# Mutating a minibinder against a DUF6879 domain-containing protein

The binder covered a mixed aromatic and acidic surface, formed mainly by helices and loops, on a DUF6879 domain-containing protein from Actinomycetota. All structures were models, and every statement about binding is a prediction computed from them rather than a measurement.

Target sequence: MTQSVPDFAALLRSAEHSACHLEMRDSYMDDPVFADWRAGKPVDRPEAYQLPHEYQEWASLVRETVARGVVMRRARIVSEPVTDYIRWEHAITERHNVALGERVRWLPRRLASDLALPGNDLWLIDERRVLFHWFTGDGEWAGHEFNEDPATVKMVTTAFEAVWDRGIPHSEYVT

Starting 68-residue minibinder: MKKPKEQLSRFGFQAYKYGDFLIFINKPEKNYVVWDKKTGEYLTYDFNVDDPDSLDKVLDALDEYAAQ

Computed backbone of the complex, before any changes:
Amino acid sequence: MTQSVPDFAALLRSAEHSACHLEMRDSYMDDPVFADWRAGKPVDRPEAYQLPHEYQEWASLVRETVARGVVMRRARIVSEPVTDYIRWEHAITERHNVALGERVRWLPRRLASDLALPGNDLWLIDERRVLFHWFTGDGEWAGHEFNEDPATVKMVTTAFEAVWDRGIPHSEYVT
Amino acid sequence: MKKPKEQLSRFGFQAYKYGDFLIFINKPEKNYVVWDKKTGEYLTYDFNVDDPDSLDKVLDALDEYAAQ
């Protein structure tokens, strides 16, 4: 059964207090900026590289969200040595997350052995609503699930905070 | 008839995968920006995204482009 893509911008605009993202894969969908980075282009330098329009739409959405007082946190669990995908994401995180107002932490997977984690990547909005994203083994988006069940929300919240507390701030994490 | 696969951009915005093309919706300009994964090039198609037939027009244009 094919699912329609969720309206992510509307979800983020609905947040009143917090929006938390837990990322647990070592690679995701193809991206033109990733391709340019692998080709040696200076994608992290604004004076030398013009970002595609969806990066500018992302920037606008995040700035608006943070300006409303919403705390945005992103936790990334990664396997070391990191993949090229993660190395690229690390290289652009200052430009495309931290500078926009997101707080970002990284957790090497070897330090997560004793954490009880959800099975899928997710957004947690206001500690009340979860958007899970499903991915194929190759990193292609495969669907989603909204969940407001209190037990699920509690499990996700506990897991996110455990990852966050153990995570390394972006300014201190080296790939 | 080949259908595009609905997909997400890296930011979770709506996109479509069509063969070696990744089709993005450019909301400010109300057009489509397409990345050709095979060549690394960007293509812009000025079909108004508010037109219900606009995506089909993009697919037709991409079929024509790919045939060259």

The binder presented a sheet and its connecting loops to this surface. Each design was compared with the template, the best sequence so far, and its mutations were discarded unless noted. Residues belong to the binder unless marked as the target's.

## 1. R10G/K37D

The loop mutations R10G/K37D sharply decreased predicted affinity. R10 had formed a salt bridge with target E89 and lain against target D31 and W88, while K37 had paired with target D30. The new complex could not be modelled reliably, but removing both cations from an acidic surface plausibly explained the loss.

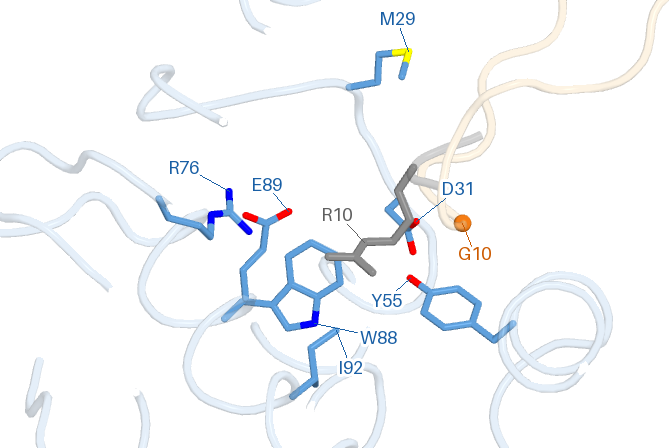
R10G near target D31, W88 and E89, with the old side chain gray, the new residue orange and target residues blue. Dashes in these pictures mark polar contacts in a single prediction; the discussion ignores those that don't recur across predictions.

## 2. L8F/I25Y/W35N

With L8F/I25Y/W35N, predicted binding was much weaker. In strand 1, L8 had touched target V5, H133 and W141; in strand 3, the I25 backbone had hydrogen-bonded to target H53; and in strand 4, W35 had covered target D31, P32 and A35. No dependable placement emerged, leaving crowding and lost aromatic surface as possible causes.

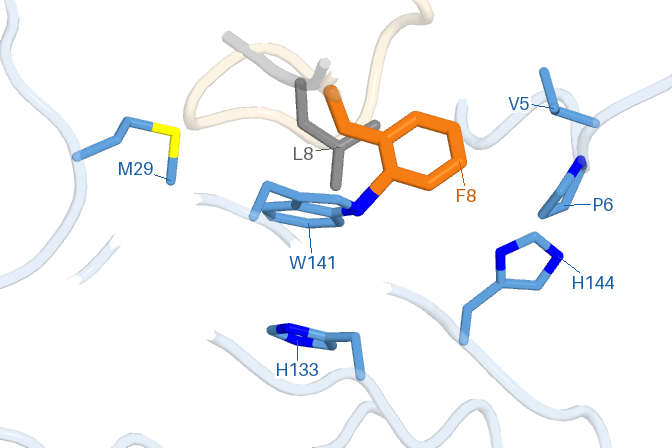
L8F beside target V5, H133 and W141.

## 3. E6V/F24Y/W35Y

E6V/F24Y/W35Y left predicted affinity about the same. In strand 1, E6 had rested on target S4 and V5, whereas valine only grazed the target. Y24, in strand 3, kept target P32 and E54 but lost H53, and the smaller Y35 ring retained only target P32.

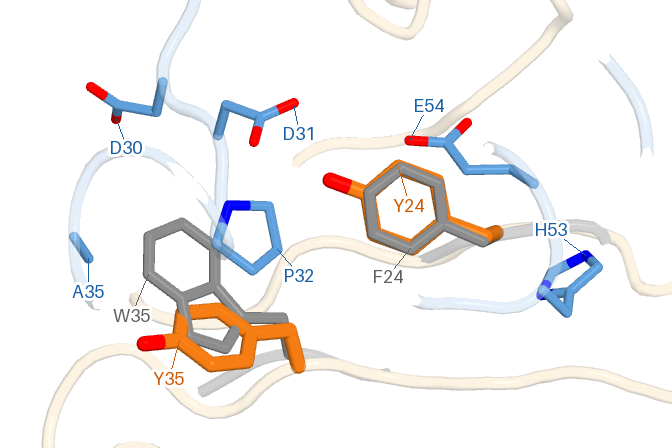
F24Y and W35Y around target P32, H53 and E54.

## 4. E6Y/K27Q

After E6Y/K27Q, predicted binding was essentially unchanged. Y6 merely brushed target Q3 and W141, and loop residue 27 remained at the fringe of target E57. Both side chains appeared peripheral.

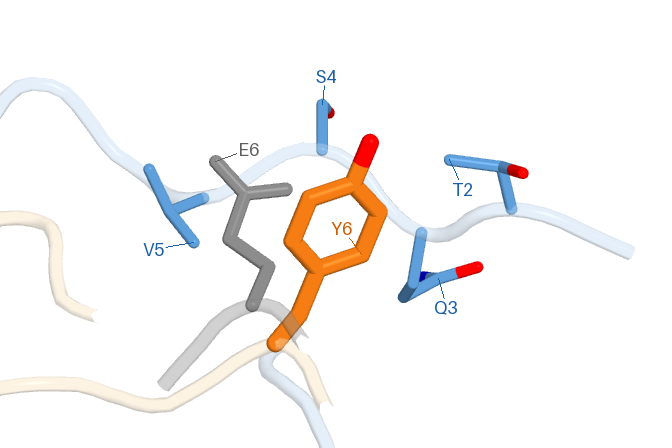
E6Y beside target Q3, S4 and V5.

## 5. P4A/S9N/S54G

P4A/S9N/S54G caused a large decrease in predicted affinity, with no reliable model of the complex. Loop residue P4 and helix residue S54 had made no persistent target contact, and S9 in strand 1 had only skimmed target M29. These contacts did not explain the result.

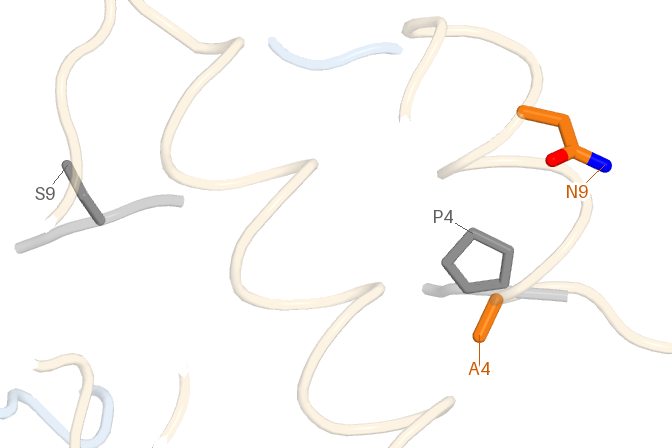
S9N and P4A overlaid on the template's pose, with no target residue near enough to draw.

## 6. E6R/R10K/F11L

For E6R/R10K/F11L, predicted affinity held steady. R6 touched target T2, and K10 preserved the salt bridge to target E89. Like the phenylalanine before it, loop residue L11 lay against target E54, Y55 and W58, and it also reached H96. Conserving charge and hydrophobicity seemed sufficient in this loop.

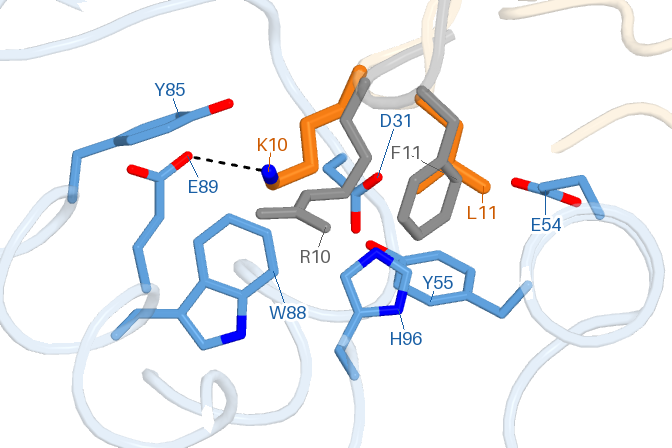
R10K and F11L among target E54, Y55, W88 and E89.

## 7. E6V/V33T

E6V/V33T increased predicted affinity and became the template. V6 moved from the glutamate's contacts to target T2. In strand 4, threonine kept valine's contact with target H53 and added a hydrogen bond, offering a hydroxyl in a side chain of similar shape. That bond was a plausible source of the gain, although neither mutation was tested alone.

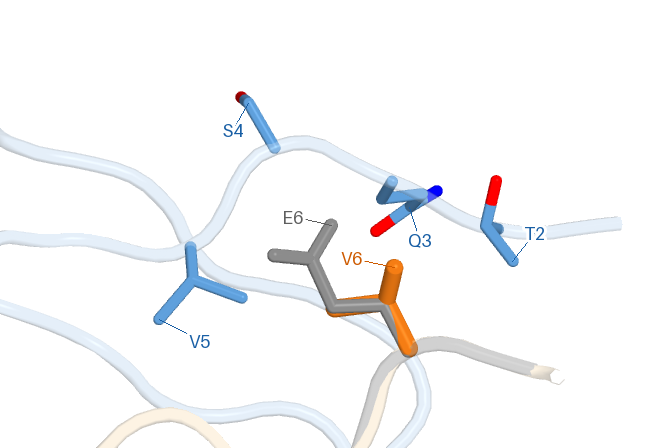
E6V beside target T2, S4 and V5.

## 8. L8V/W35Y

L8V/W35Y made predicted binding weaker. V8 still touched target V5 and W141, but Y35 gave up target D31 and A35, keeping P32. Since design 3 had tolerated W35Y, the shorter residue 8 or the combination may have been responsible.

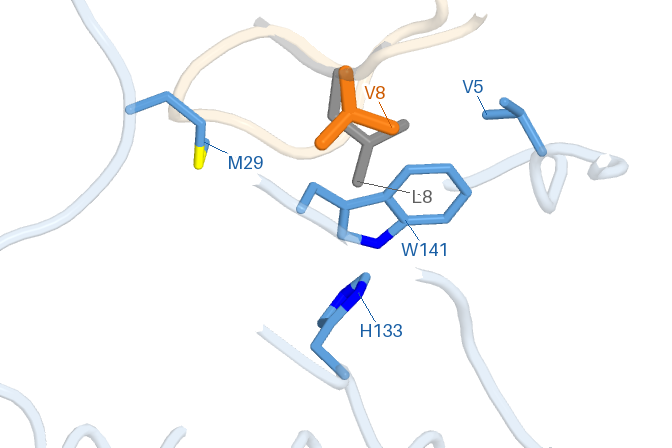
L8V near target V5, M29 and W141.

## 9. R10E/I25L/N26Q

Predictions for R10E/I25L/N26Q showed decreased affinity. The binder shifted, and E10 lost the bridge to target E89, hydrogen-bonding to target H21 near the acidic E23 and D121, where repulsion was likely. In strand 3, L25 lost isoleucine's faint contacts, and Q26 traded contact with target H53 for a hydrogen bond to E54.

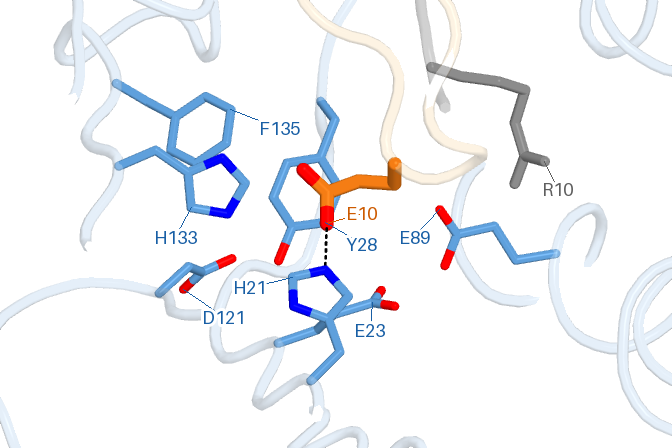
R10E among target H21, E23, Y28 and D121.

## 10. R10H/F11M/Q14S

R10H/F11M/Q14S had little effect on predicted binding. H10 replaced the salt bridge to target E89 with a hydrogen bond, and M11 moved toward target W88, I92 and H96. In strand 2, S14 lost glutamine's contact with target V5. A positive charge at position 10 thus appeared dispensable here.

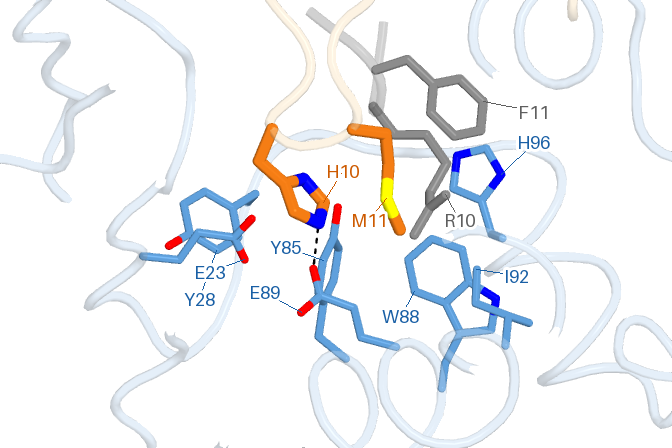
R10H and F11M near target Y85, E89 and H96, with the old binder overlaid on the new pose.

## 11. R10M/N26S/W35H

With R10M/N26S/W35H, predicted affinity decreased steeply. M10 stayed against target D31, Y55 and W88 but made no bond to E89, and H35 retained only target P32. S26 gained a hydrogen bond to target H53 while T33 lost its own. Any of these changes could have contributed.

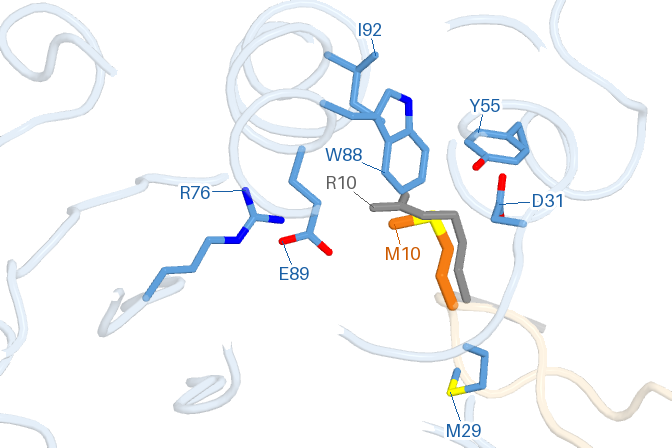
R10M among target D31, Y55, W88 and E89.

## 12. Q7K/W35Y/A66D

Q7K/W35Y/A66D gave far weaker predicted binding and no trustworthy placement. In strand 1, Q7 had touched target M29 and W141 and hydrogen-bonded to the latter's backbone; helix residue A66 had no lasting contact. Disturbing that bond while shrinking the ring over target P32 was one possible explanation.

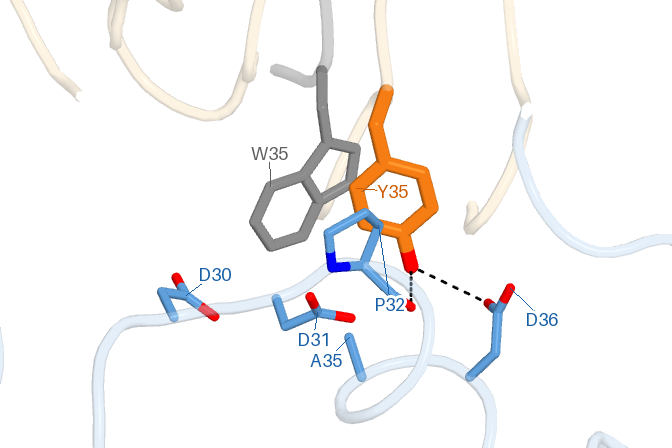
W35Y beside target D31, P32 and A35.

## 13. K5I/Q7R/R10Y

K5I/Q7R/R10Y produced no appreciable change in predicted affinity. I5, in strand 1, lost lysine's marginal contact with target E140, and R7 bonded to the backbone of target D30 instead of W141. Y10 lay against target Y85 and W88 and hydrogen-bonded to E89, again suggesting that a neutral donor could replace arginine.

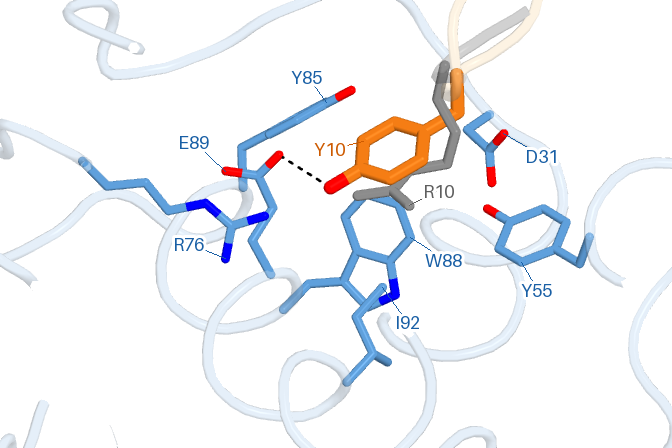
R10Y among target Y85, W88 and E89.

## 14. F11A/F13M/F24Q

Under F11A/F13M/F24Q, predicted binding stayed comparable. A11 lost target W58, while M13 in strand 2 kept target E57 and W58 but exchanged L61 for E54. Q24 left target P32 and hydrogen-bonded to E54. New R10 contacts, including a salt bridge to target E23, may have offset the loss of the rings.

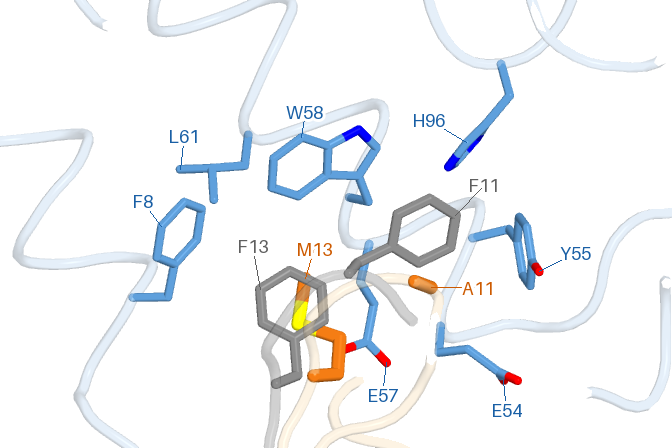
F13M and F11A near target E54, Y55, W58 and L61.

## 15. F11I/F24Y/N26I

F11I/F24Y/N26I greatly decreased predicted affinity. I11 kept phenylalanine's partners and added target H96, Y24 lost target P32, and I26 still touched target H53. R10 left target Y55 and W88, and F13 left target L61. Branched side chains at 11 or 26 may have disturbed the fit, but the cause was unresolved.

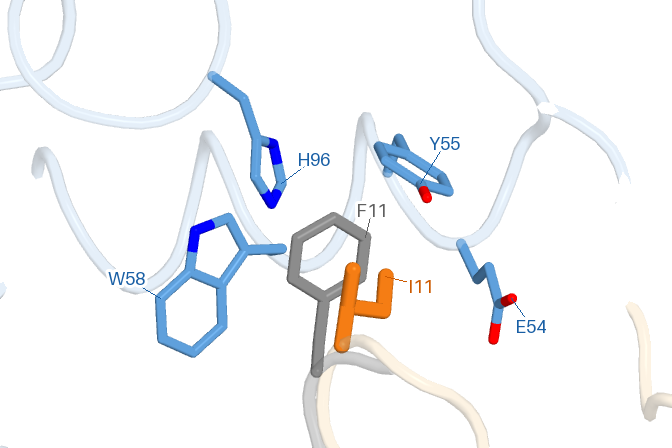
F11I against target E54, Y55, W58 and H96.

## 16. K5I/F24E/K37E

For K5I/F24E/K37E, predicted binding was far weaker. I5 made no sustained contact, as in design 13. E24 replaced a ring against target P32 and E54 with a negative charge beside E54, and E37 lost the salt bridge to target D30. T33 also lost its hydrogen bond. The added acids probably suited this acidic surface poorly.

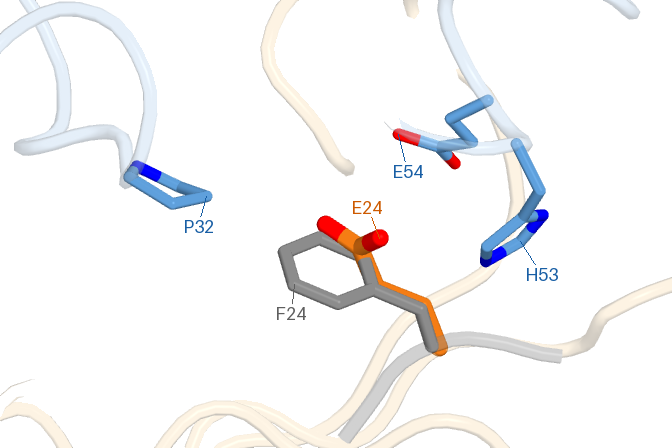
F24E near target P32, H53 and E54.

## 17. L8I/A15S/F24Y

L8I/A15S/F24Y gave stronger predicted binding and became the template. I8 kept target V5 and W141 and added M29, perhaps fitting this hydrophobic patch better. Residue 15 in strand 2 stayed clear of the target, Y24 kept target E54 but lost P32, and S9 gained a hydrogen bond to target E54. No mutation's contribution was isolated.

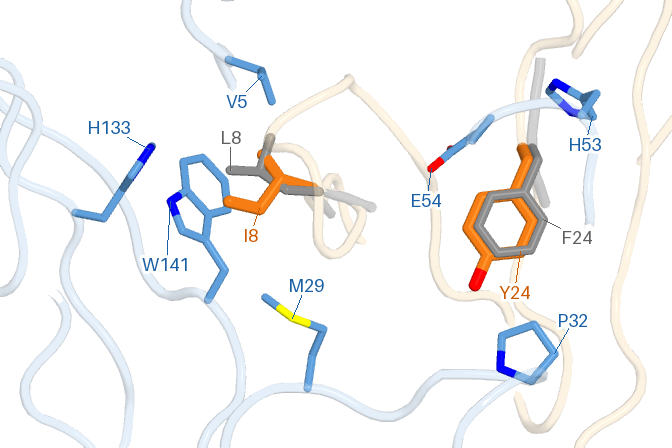
L8I and F24Y with target V5, M29, E54 and W141.

## 18. V6L/I8D

After V6L/I8D, predicted affinity decreased markedly. L6 extended from target V5 to Q3 and S4. D8 lost target M29 and placed a carboxylate against target V5 and W141, where shielding a charge from water was probably costly. The hydrogen bonds from Q7 to target W141 and from S9 to target E54 also disappeared.

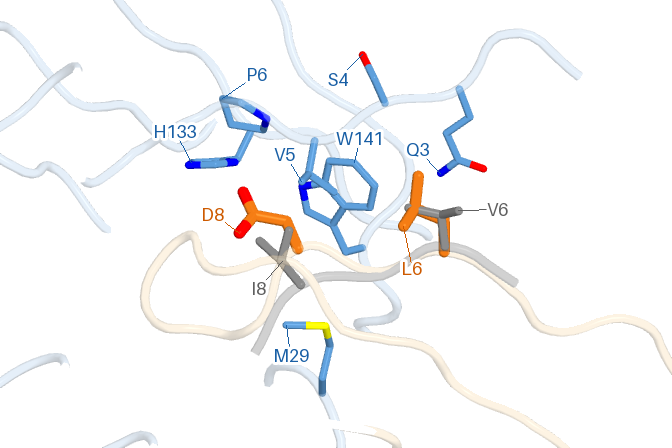
I8D and V6L near target S4, V5, M29 and W141.

## What the predictions favor

Design 17 was the best overall, carrying E6V/L8I/A15S/F24Y/V33T. Its interface was modelled with confidence, and its predicted binding was far stronger than that of the starting design.

Final sequence: MKKPKVQISRFGFQSYKYGDFLIYINKPEKNYTVWDKKTGEYLTYDFNVDDPDSLDKVLDALDEYAAQ

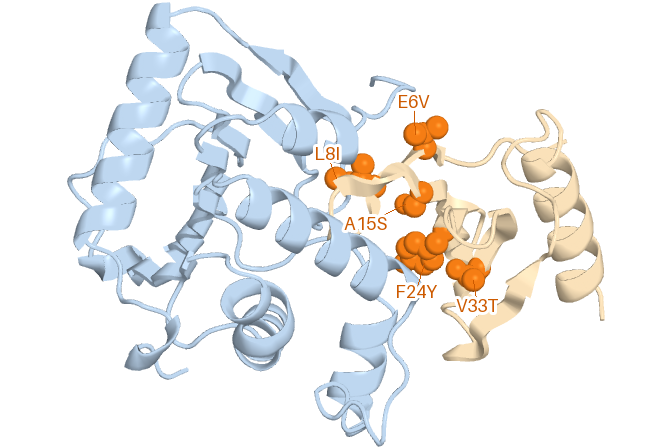
The final complex, with the target pale blue, the binder pale orange and side chains that differ from the start shown as orange spheres.

Because mutations came in groups, preferences at single positions remained inferences. The predictions favored isoleucine or leucine at position 8 against target V5 and W141, threonine at 33 bonding to target H53, and tryptophan at 35 over target D31, P32 and A35. Position 10 appeared to need a donor for target E89, whether arginine, lysine, histidine or tyrosine, while lysine at 37 complemented target D30. Nonpolar residues at 11 and 13 covered the region around target W58, with some freedom in size.

The predictions argued against acids at 8, 10, 24 and 37, and against nonpolar residues at 10. Every design that replaced N26, beside target H53, also had weaker predicted binding, so retaining asparagine there appeared the safer choice.